Client: Which surface of the target, a ferredoxin from Cellvibrionales, does my nanobody cover?

Consultant: A patch of strands and loops that includes the acidic C-terminal tail. Every structure and effect here is computed by a prediction model, not measured.

Client: The target sequence is: MIFHQVIELTKLANNKASVANLNGNEILVGVTNKGYFAVENNCPHQNKPLCGGRIRHGHISCPVHGMRFNLETGSPVGQLTNKSIKVYDARVNGDWLEVGELDE

The starting nanobody, numbered sequentially rather than by an antibody scheme, is: QVQLVESGGGLVRTGGSLRLSCAASGSDANPFRMKWYRQAPGLQREWIATIFSDGTIRYASSVEGRFTGSRENEETVYLYLNNLEPEDTAVYYCEVRENMFGPSYWGQGTQVTVSS

The two are predicted to dock like this:
Amino acid sequence: MIFHQVIELTKLANNKASVANLNGNEILVGVTNKGYFAVENNCPHQNKPLCGGRIRHGHISCPVHGMRFNLETGSPVGQLTNKSIKVYDARVNGDWLEVGELDE
Amino acid sequence: QVQLVESGGGLVRTGGSLRLSCAASGSDANPFRMKWYRQAPGLQREWIATIFSDGTIRYASSVEGRFTGSRENEETVYLYLNNLEPEDTAVYYCEVRENMFGPSYWGQGTQVTVSS
């Protein structure tokens, strides 16, 4: 599986999303007590950015409408929508967080 | 250190069923995200399913509806193979990556052979 360097680990803060680029696509990356995450920077409800959303208990809230998504699975919380956010595979390699496709 | 053991493969006829299992072991037994792959002779490895730590599962379109995954506990997952066809003949592997540190861990695989 192919992984790409996306951000230096020193730029990550606990429970805070950072914006990074993966092959021309804007993604959110970060670390929680559950591990590292990498997800698309888009809330599917109205295609608004997820950056700036609050992270609690392994979930991110969309800053526009407050919809919450599981950072491991991409799944929405509750029954208001069926649309998930795309989740990537993330790993540490040296001083970098690397990201690759999850479902390959 | 994570060790993986797949089991449950065998020879079955077309239309048959098998249950595969993947057991991960390590010093800190937390749920692992686990993936199932298969590789038929002469083909590239094919992603089959991802079983997340919370039991949520995603499937490849090629097997959706016929294969069902489940998480038995924090360290063990199953893959139920139903309505098997000769094209499902492959070595089935599980893969785990614990909490974004270190490399992928793979088992040695379990052979599934589907006869006509």
């Amino acid at each position: 599986m192919i992984f790409h360097q996306v951000i230096e680990l020193t730029k990550l803060a606990n429970n805070k999303a950072s914006v990074a680029n993966l092959n021309g696509n804007e993604i959110l990356v970060g670390v929680t007590n559950k591990g590292y995450f990498a997800v698309e920077n888009n809330c599917p409800h109205q295609n608004k950015p997820l950056c700036g959303g609050r992270i609690r208990h392994g979930h991110i809230s969309c800053p526009v409408h407050g919809m919450r998504f599981n950072l491991e699975t991409g799944s929405p919380v509750g029954q208001l929508t069926n649309k998930s956010i795309k989740v990537y595979d993330a790993r540490v390699n040296g001083d970098w967080l690397e990201v690759g496709e999850l479902d390959e | 250190q994570v060790q993986l053991v797949e089991s449950g493969g065998g020879l079955v006829r077309t239309g048959g069923s098998l249950r595969l299992s993947c057991a991960a072991s390590g010093s800190d037994a937390n749920p692992f995200r686990m993936k199932w792959y298969r590789q038929a002779p002469g083909l590239q490895r094919e992603w089959i399913a991802t079983i997340f730590s919370d039991g949520t599962i995603r499937y490849a379109s090629s097997v959706e509806g016929r294969f069902t995954g489940s998480r038995e506990n924090e360290e063990t997952v199953y893959l139920y193979l139903n309505n098997l066809e000769p094209e499902d003949t492959a070595v089935y592997y599980c893969e785990v990556r614990e909490n974004m540190f270190g490399p992928s861990y793979w088992g040695q695989g379990t052979q599934v052979t589907v006869s006509s």

All substitutions are in the nanobody. Its CDR2 Arg58 forms a salt bridge with target Asp103 and hydrogen-bonds to the backbone of target Thr73. Would Arg58Met raise or lower binding?

Consultant: Lower it, the model predicts, and the mutant has no reliable pose. Methionine is long but uncharged, so it probably replaces neither interaction.

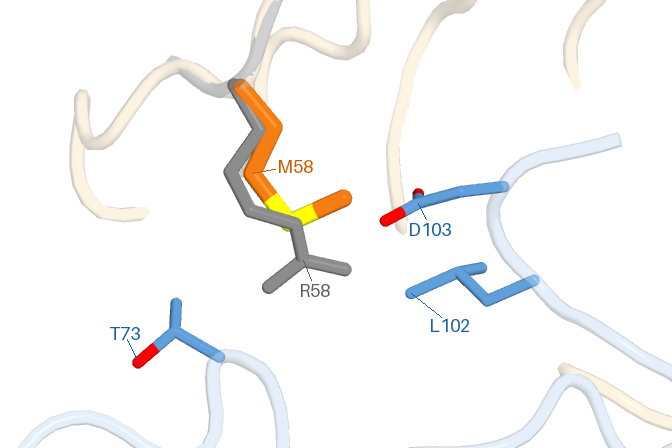
Arg58Met overlaid on the earlier pose near target Thr73, Leu102 and Asp103, with the old side chain gray, the new one orange and target residues blue. Each close-up shows one of several predicted models, with close polar atoms joined by dashes; the text counts only contacts that most of the models share.

Client: In CDR1, Arg33 pairs with target Asp89 and rests against Leu102. What's the verdict on Arg33Tyr?

Consultant: Unfavourable, with far weaker predicted binding. The model cannot place it confidently, likely because a neutral ring cannot supply the charge that Asp89 pairs with.

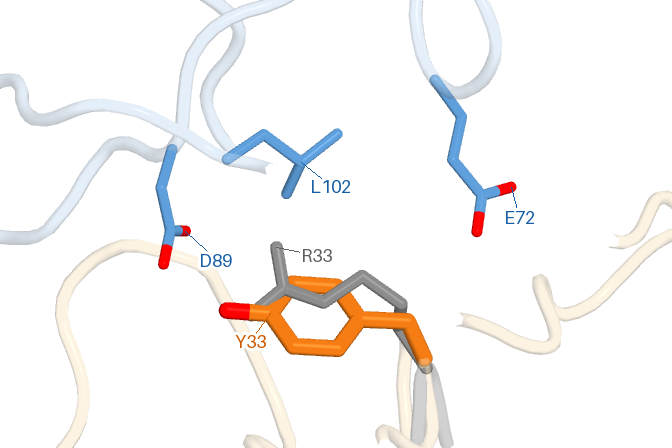
Arg33Tyr overlaid on the earlier pose near target Glu72, Asp89 and Leu102.

Client: CDR2 Ser53 hydrogen-bonds to target Glu72 through both backbone and side chain. How does Ser53Thr fare?

Consultant: Better in the prediction, making it the best design so far. Threonine keeps both bonds and also packs against Glu72, so its extra methyl seems to add contact without sacrificing the hydroxyl.

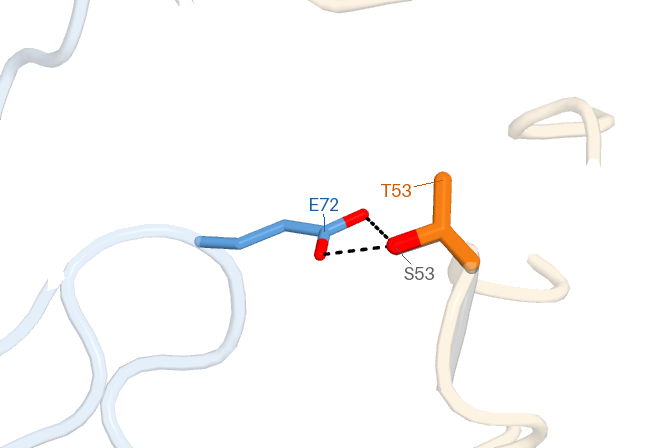
Ser53Thr beside target Glu72.

Client: With Thr53 in place, CDR3 Phe101 lies against target Val31 and the stretch from Asn33 to Tyr36. Is Phe101Gln a stronger or weaker candidate?

Consultant: Neither; it is predicted to be about equivalent, so Phe101 stays. Glutamine touches only Tyr36, while nanobody Arg97 loses a hydrogen bond to target Ala90's backbone and Met100 leaves target Gly35. The ring's contacts apparently contribute little.

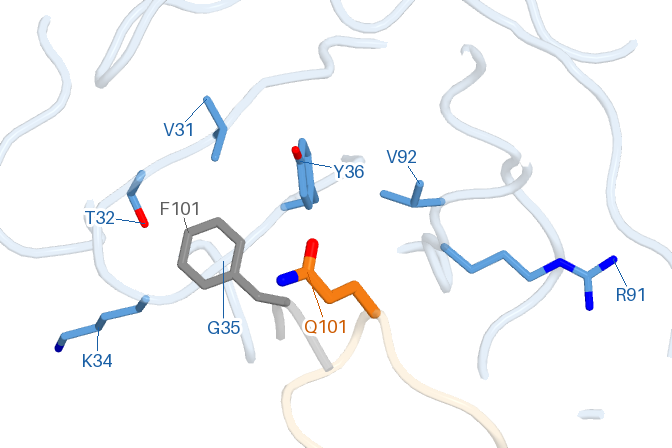
Phe101Gln near target Val31, Lys34, Gly35, Tyr36 and Val92.

Client: CDR1 Lys35 forms a salt bridge with target Asp89, packs against Leu102 and hydrogen-bonds to its backbone. Does Lys35Trp leave binding unchanged?

Consultant: No, predicted binding drops sharply, with no dependable pose. A slender, positive side chain can reach both partners, whereas a bulky neutral ring probably cannot.

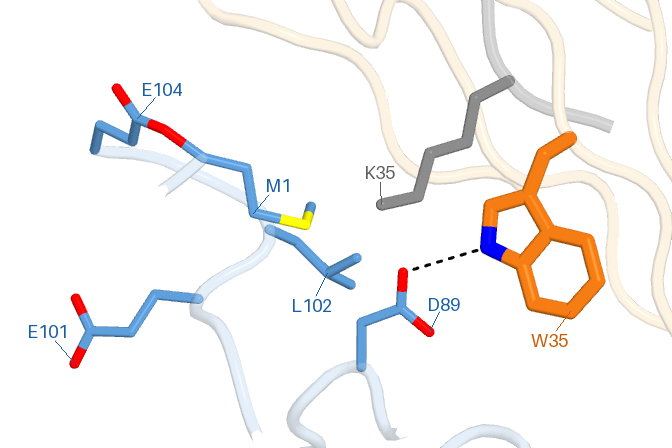
Lys35Trp near target Asp89, Leu102 and Glu104.

Client: CDR2 Phe52 sits against target Glu72, Thr73 and Leu102, and Phe101 still covers the region around target Tyr36. Would Phe52Trp/Phe101Leu raise or lower binding against the best design so far?

Consultant: Lower it greatly, the model suggests, and the pose becomes uncertain. This mutant alone cannot tell us which substitution is responsible.

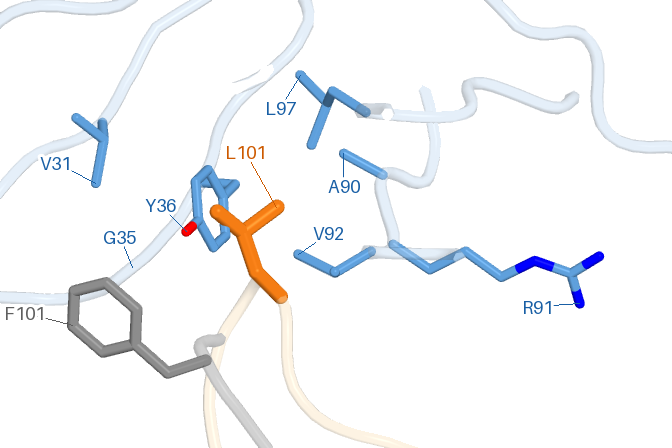
Phe101Leu, from the double mutant, overlaid on the earlier pose near target Val31, Tyr36 and Val92.

Client: Then what's the verdict on Phe52Trp alone, at that contact with target Glu72, Thr73 and Leu102?

Consultant: Unfavourable: predicted binding is much weaker, again without a settled pose. The larger ring may not fit among those residues. That could account for the double mutant, leaving leucine's effect unknown.

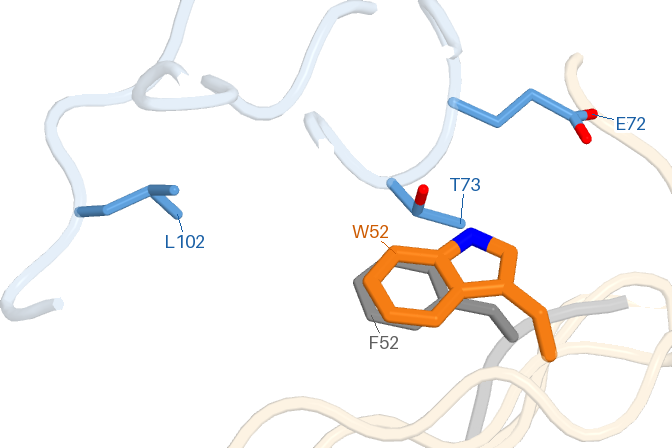
Phe52Trp beside target Glu72, Thr73 and Leu102.

Client: CDR2 Asp54 only grazes target Asn70, Glu72 and Thr73. How does Asp54Lys fare?

Consultant: Far worse in the model, which finds no convincing placement. A positive charge near Glu72 might look attractive, and the contacts don't explain the loss. Perhaps aspartate helps shape the loop.

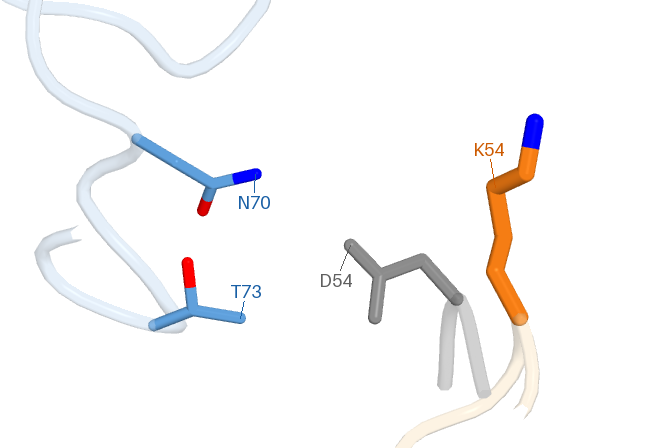
Asp54Lys overlaid on the earlier pose near target Asn70 and Thr73.

Client: Back to Phe52, nestled against target Glu72, Thr73 and Leu102. Is Phe52Tyr stronger or weaker?

Consultant: Much weaker, by prediction, with no trustworthy pose. Tyrosine adds only a hydroxyl, so together with tryptophan it suggests little room for extra size or polarity.

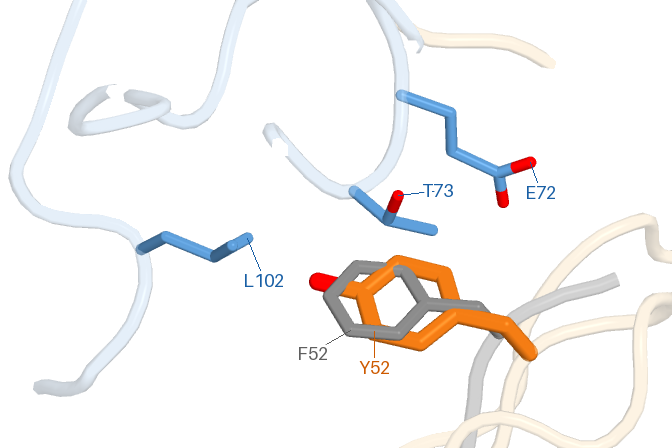
Phe52Tyr overlaid on the earlier pose near target Glu72, Thr73 and Leu102.

Client: Thr53 both hydrogen-bonds to and packs against target Glu72. Does Thr53Met leave binding unchanged?

Consultant: No, computed binding falls steeply and the placement is unclear. Methionine is longer and lacks the hydroxyl that serine and threonine offer, which probably costs a bond to Glu72.

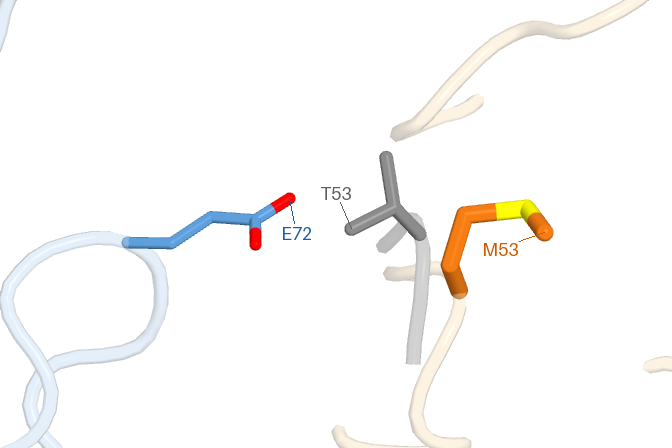
Thr53Met beside target Glu72.

Client: Arg58 still links to target Asp103 and the Thr73 backbone. Would Arg58Gly raise or lower binding?

Consultant: Lower it a great deal, the model predicts, leaving no firm pose. Like methionine, glycine loses the charge; it also removes the whole side chain and may loosen the backbone.

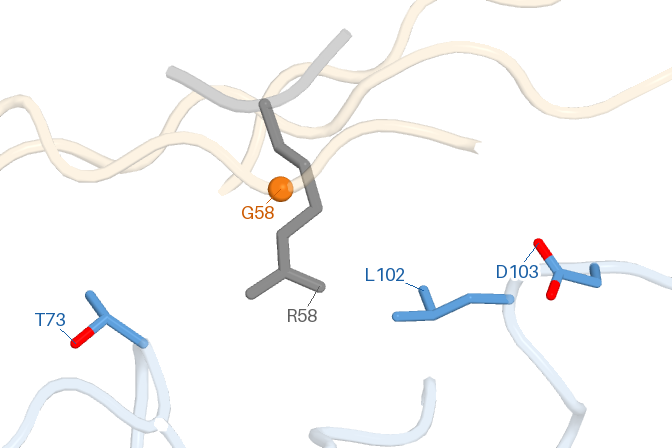
Arg58Gly near target Thr73, Leu102 and Asp103.

Client: CDR2 Thr56 just brushes target Thr73, and CDR3 Asn99 has no consistent target contact. What's the verdict on Thr56Ser/Asn99Leu?

Consultant: Favourable: predicted binding improves, and both carry forward. Ser56 still only brushes Thr73, while Leu99 packs against target Lys34 and Gly35. That added nonpolar contact could help, but the two effects aren't separated.

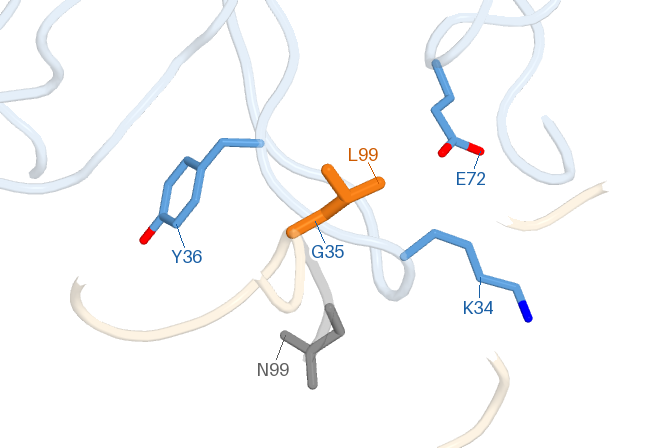
Asn99Leu, from the double mutant, near target Lys34, Gly35, Tyr36 and Glu72.

Client: In this new background, Phe101 no longer touches the target steadily. How does Phe101Thr fare?

Consultant: Better, by prediction, so it becomes the best design so far. Thr101 barely reaches target Val92, but its neighbours shift. Nanobody Met100 trades target Val31 for Asn33 and Lys34, Leu99 leaves Lys34, and nanobody Glu95 approaches the like-charged target Asp89. The smaller residue may let CDR3 settle differently, though the contacts offer no clear explanation.

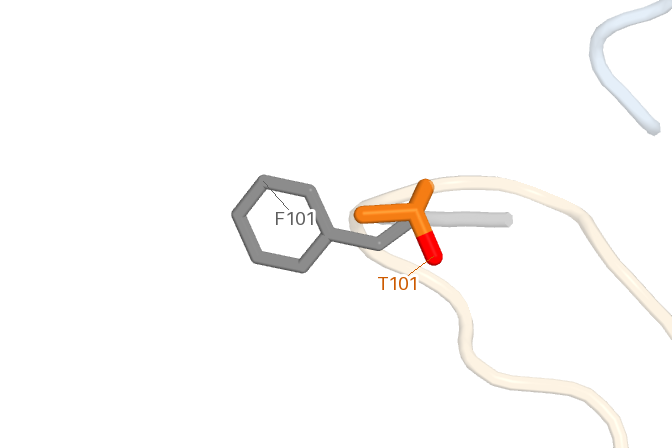
Phe101Thr, with no target residue close enough to be drawn.

Client: Thr53 retains its hold on target Glu72, and CDR3 Gly102 lightly touches target Arg91 and Val92. Is Thr53Lys/Gly102Gln stronger or weaker?

Consultant: Far weaker in the prediction, with no credible pose. Lysine could in principle pair with Glu72, but it is long and lacks a hydroxyl, like methionine. Glutamine might also crowd the space glycine leaves, so either could be responsible.

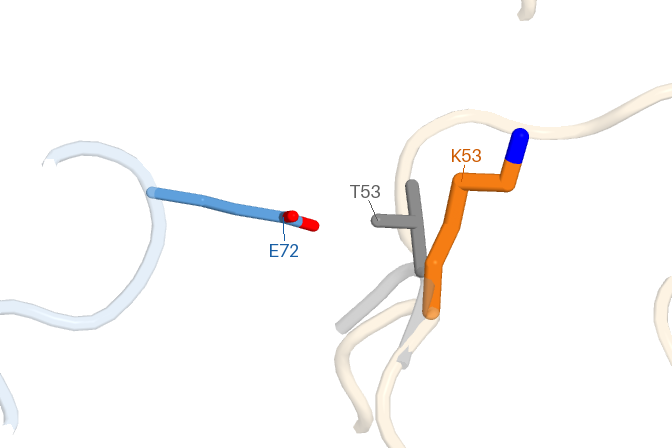
Thr53Lys, from the double mutant, beside target Glu72.

Client: Arg33 still makes its salt bridge with target Asp89. Does Arg33His leave binding unchanged?

Consultant: No, predicted binding goes down markedly, and the model cannot settle on a pose. Histidine is shorter and mostly neutral, so, as with tyrosine, the salt bridge is probably lost.

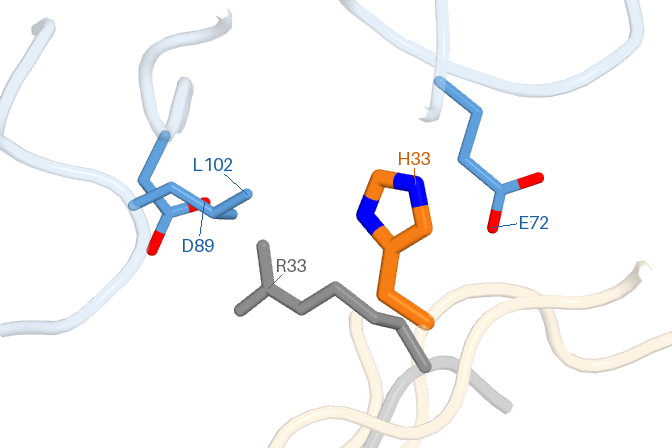
Arg33His near target Glu72, Asp89 and Leu102.

Client: Phe52 still contacts target Glu72, Thr73 and Leu102. With CDR3 now altered, would Phe52Trp raise or lower binding?

Consultant: Lower it greatly, the model again predicts, with the placement in doubt. The intervening substitutions seem to have made no room for a larger ring.

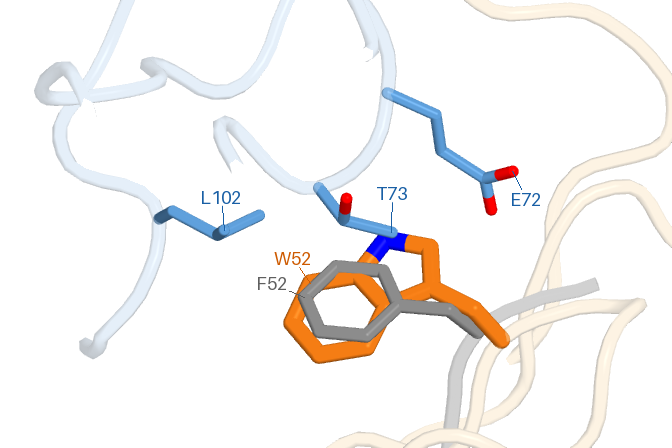
Phe52Trp overlaid on the earlier pose near target Glu72, Thr73 and Leu102.

Client: Leu99 now makes a backbone-to-backbone hydrogen bond with target Tyr36 and packs against Glu72, while Thr101 skims target Val92. What's the verdict on Leu99Asn/Thr101Trp?

Consultant: Unfavourable, with much weaker predicted binding. Trp101 packs against target Tyr36 and Val92, but Asn99 has no stable contact, Met100 loses target Lys34, and nanobody Glu95 moves away from Asp89. Losing leucine, adding bulk, or both may unseat the loop.

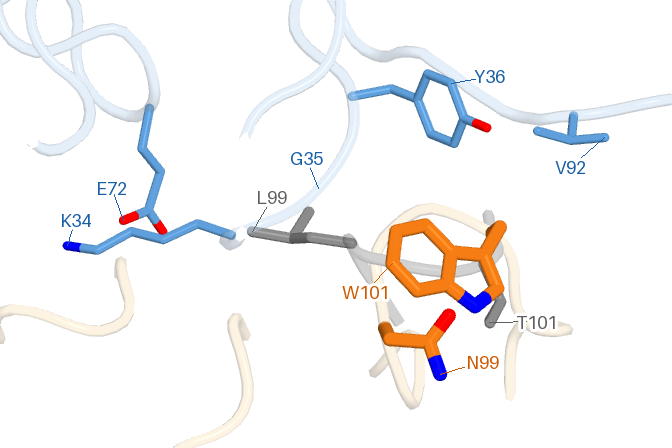
Leu99Asn/Thr101Trp near target Lys34, Gly35, Tyr36, Glu72 and Val92.

Client: CDR3 Pro103 makes no lasting contact with the target. How does Pro103Leu fare against the best design so far?

Consultant: Better, the model predicts, and it is kept. Leu103 packs against target Val92, a natural hydrophobic pairing. Removing proline may also free the backbone to lie alongside that strand.

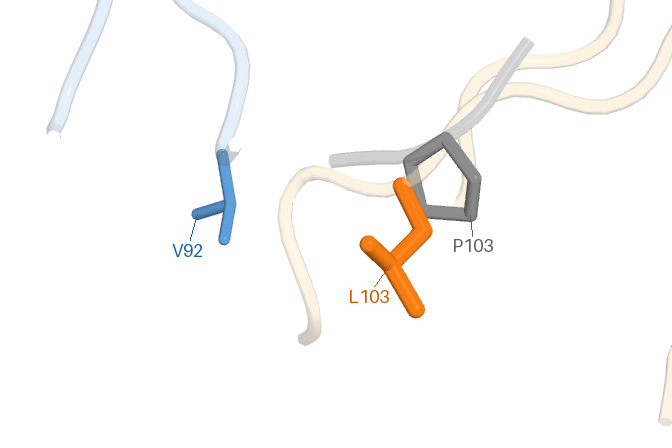
Pro103Leu beside target Val92.

Client: Which design is best overall?

Consultant: The one carrying Ser53Thr/Thr56Ser/Asn99Leu/Phe101Thr/Pro103Leu. It is predicted to bind far better than the starting nanobody, with a confidently modelled interface.

Its sequence is: QVQLVESGGGLVRTGGSLRLSCAASGSDANPFRMKWYRQAPGLQREWIATIFTDGSIRYASSVEGRFTGSRENEETVYLYLNNLEPEDTAVYYCEVRELMTGLSYWGQGTQVTVSS

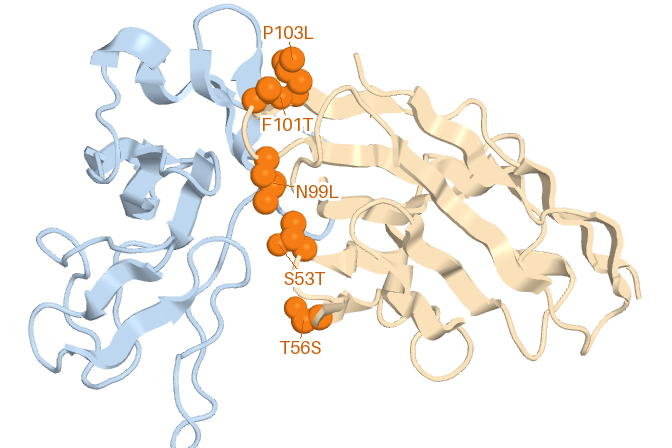
The final complex, with the target pale blue, the nanobody pale orange and side chains that differ from the start as orange spheres.

Client: So what does this target want from a binder?

Consultant: The predictions favour long, positive side chains facing its acids: nanobody Arg33 and Lys35 at target Asp89, and Arg58 at target Asp103. In CDR2 they favour phenylalanine at 52, against target Glu72, Thr73 and Leu102, and a small hydroxyl residue at 53 for Glu72, preferably threonine.

In CDR3, they favour leucine at 103 against target Val92, threonine over phenylalanine at 101, and possibly leucine at 99, which was never changed alone. The final model also has backbone hydrogen bonds from nanobody Leu99 to target Tyr36 and from Gly102 to target Val92. Nanobody Arg97 adds a salt bridge to Asp89, and framework Tyr37 and Trp47 cover the target's tail, though those three were never varied.

The predictions argue against removing the charges at 33, 35 and 58, enlarging the ring at 52, putting long side chains at 53, or placing lysine at 54 merely because a target acid is nearby.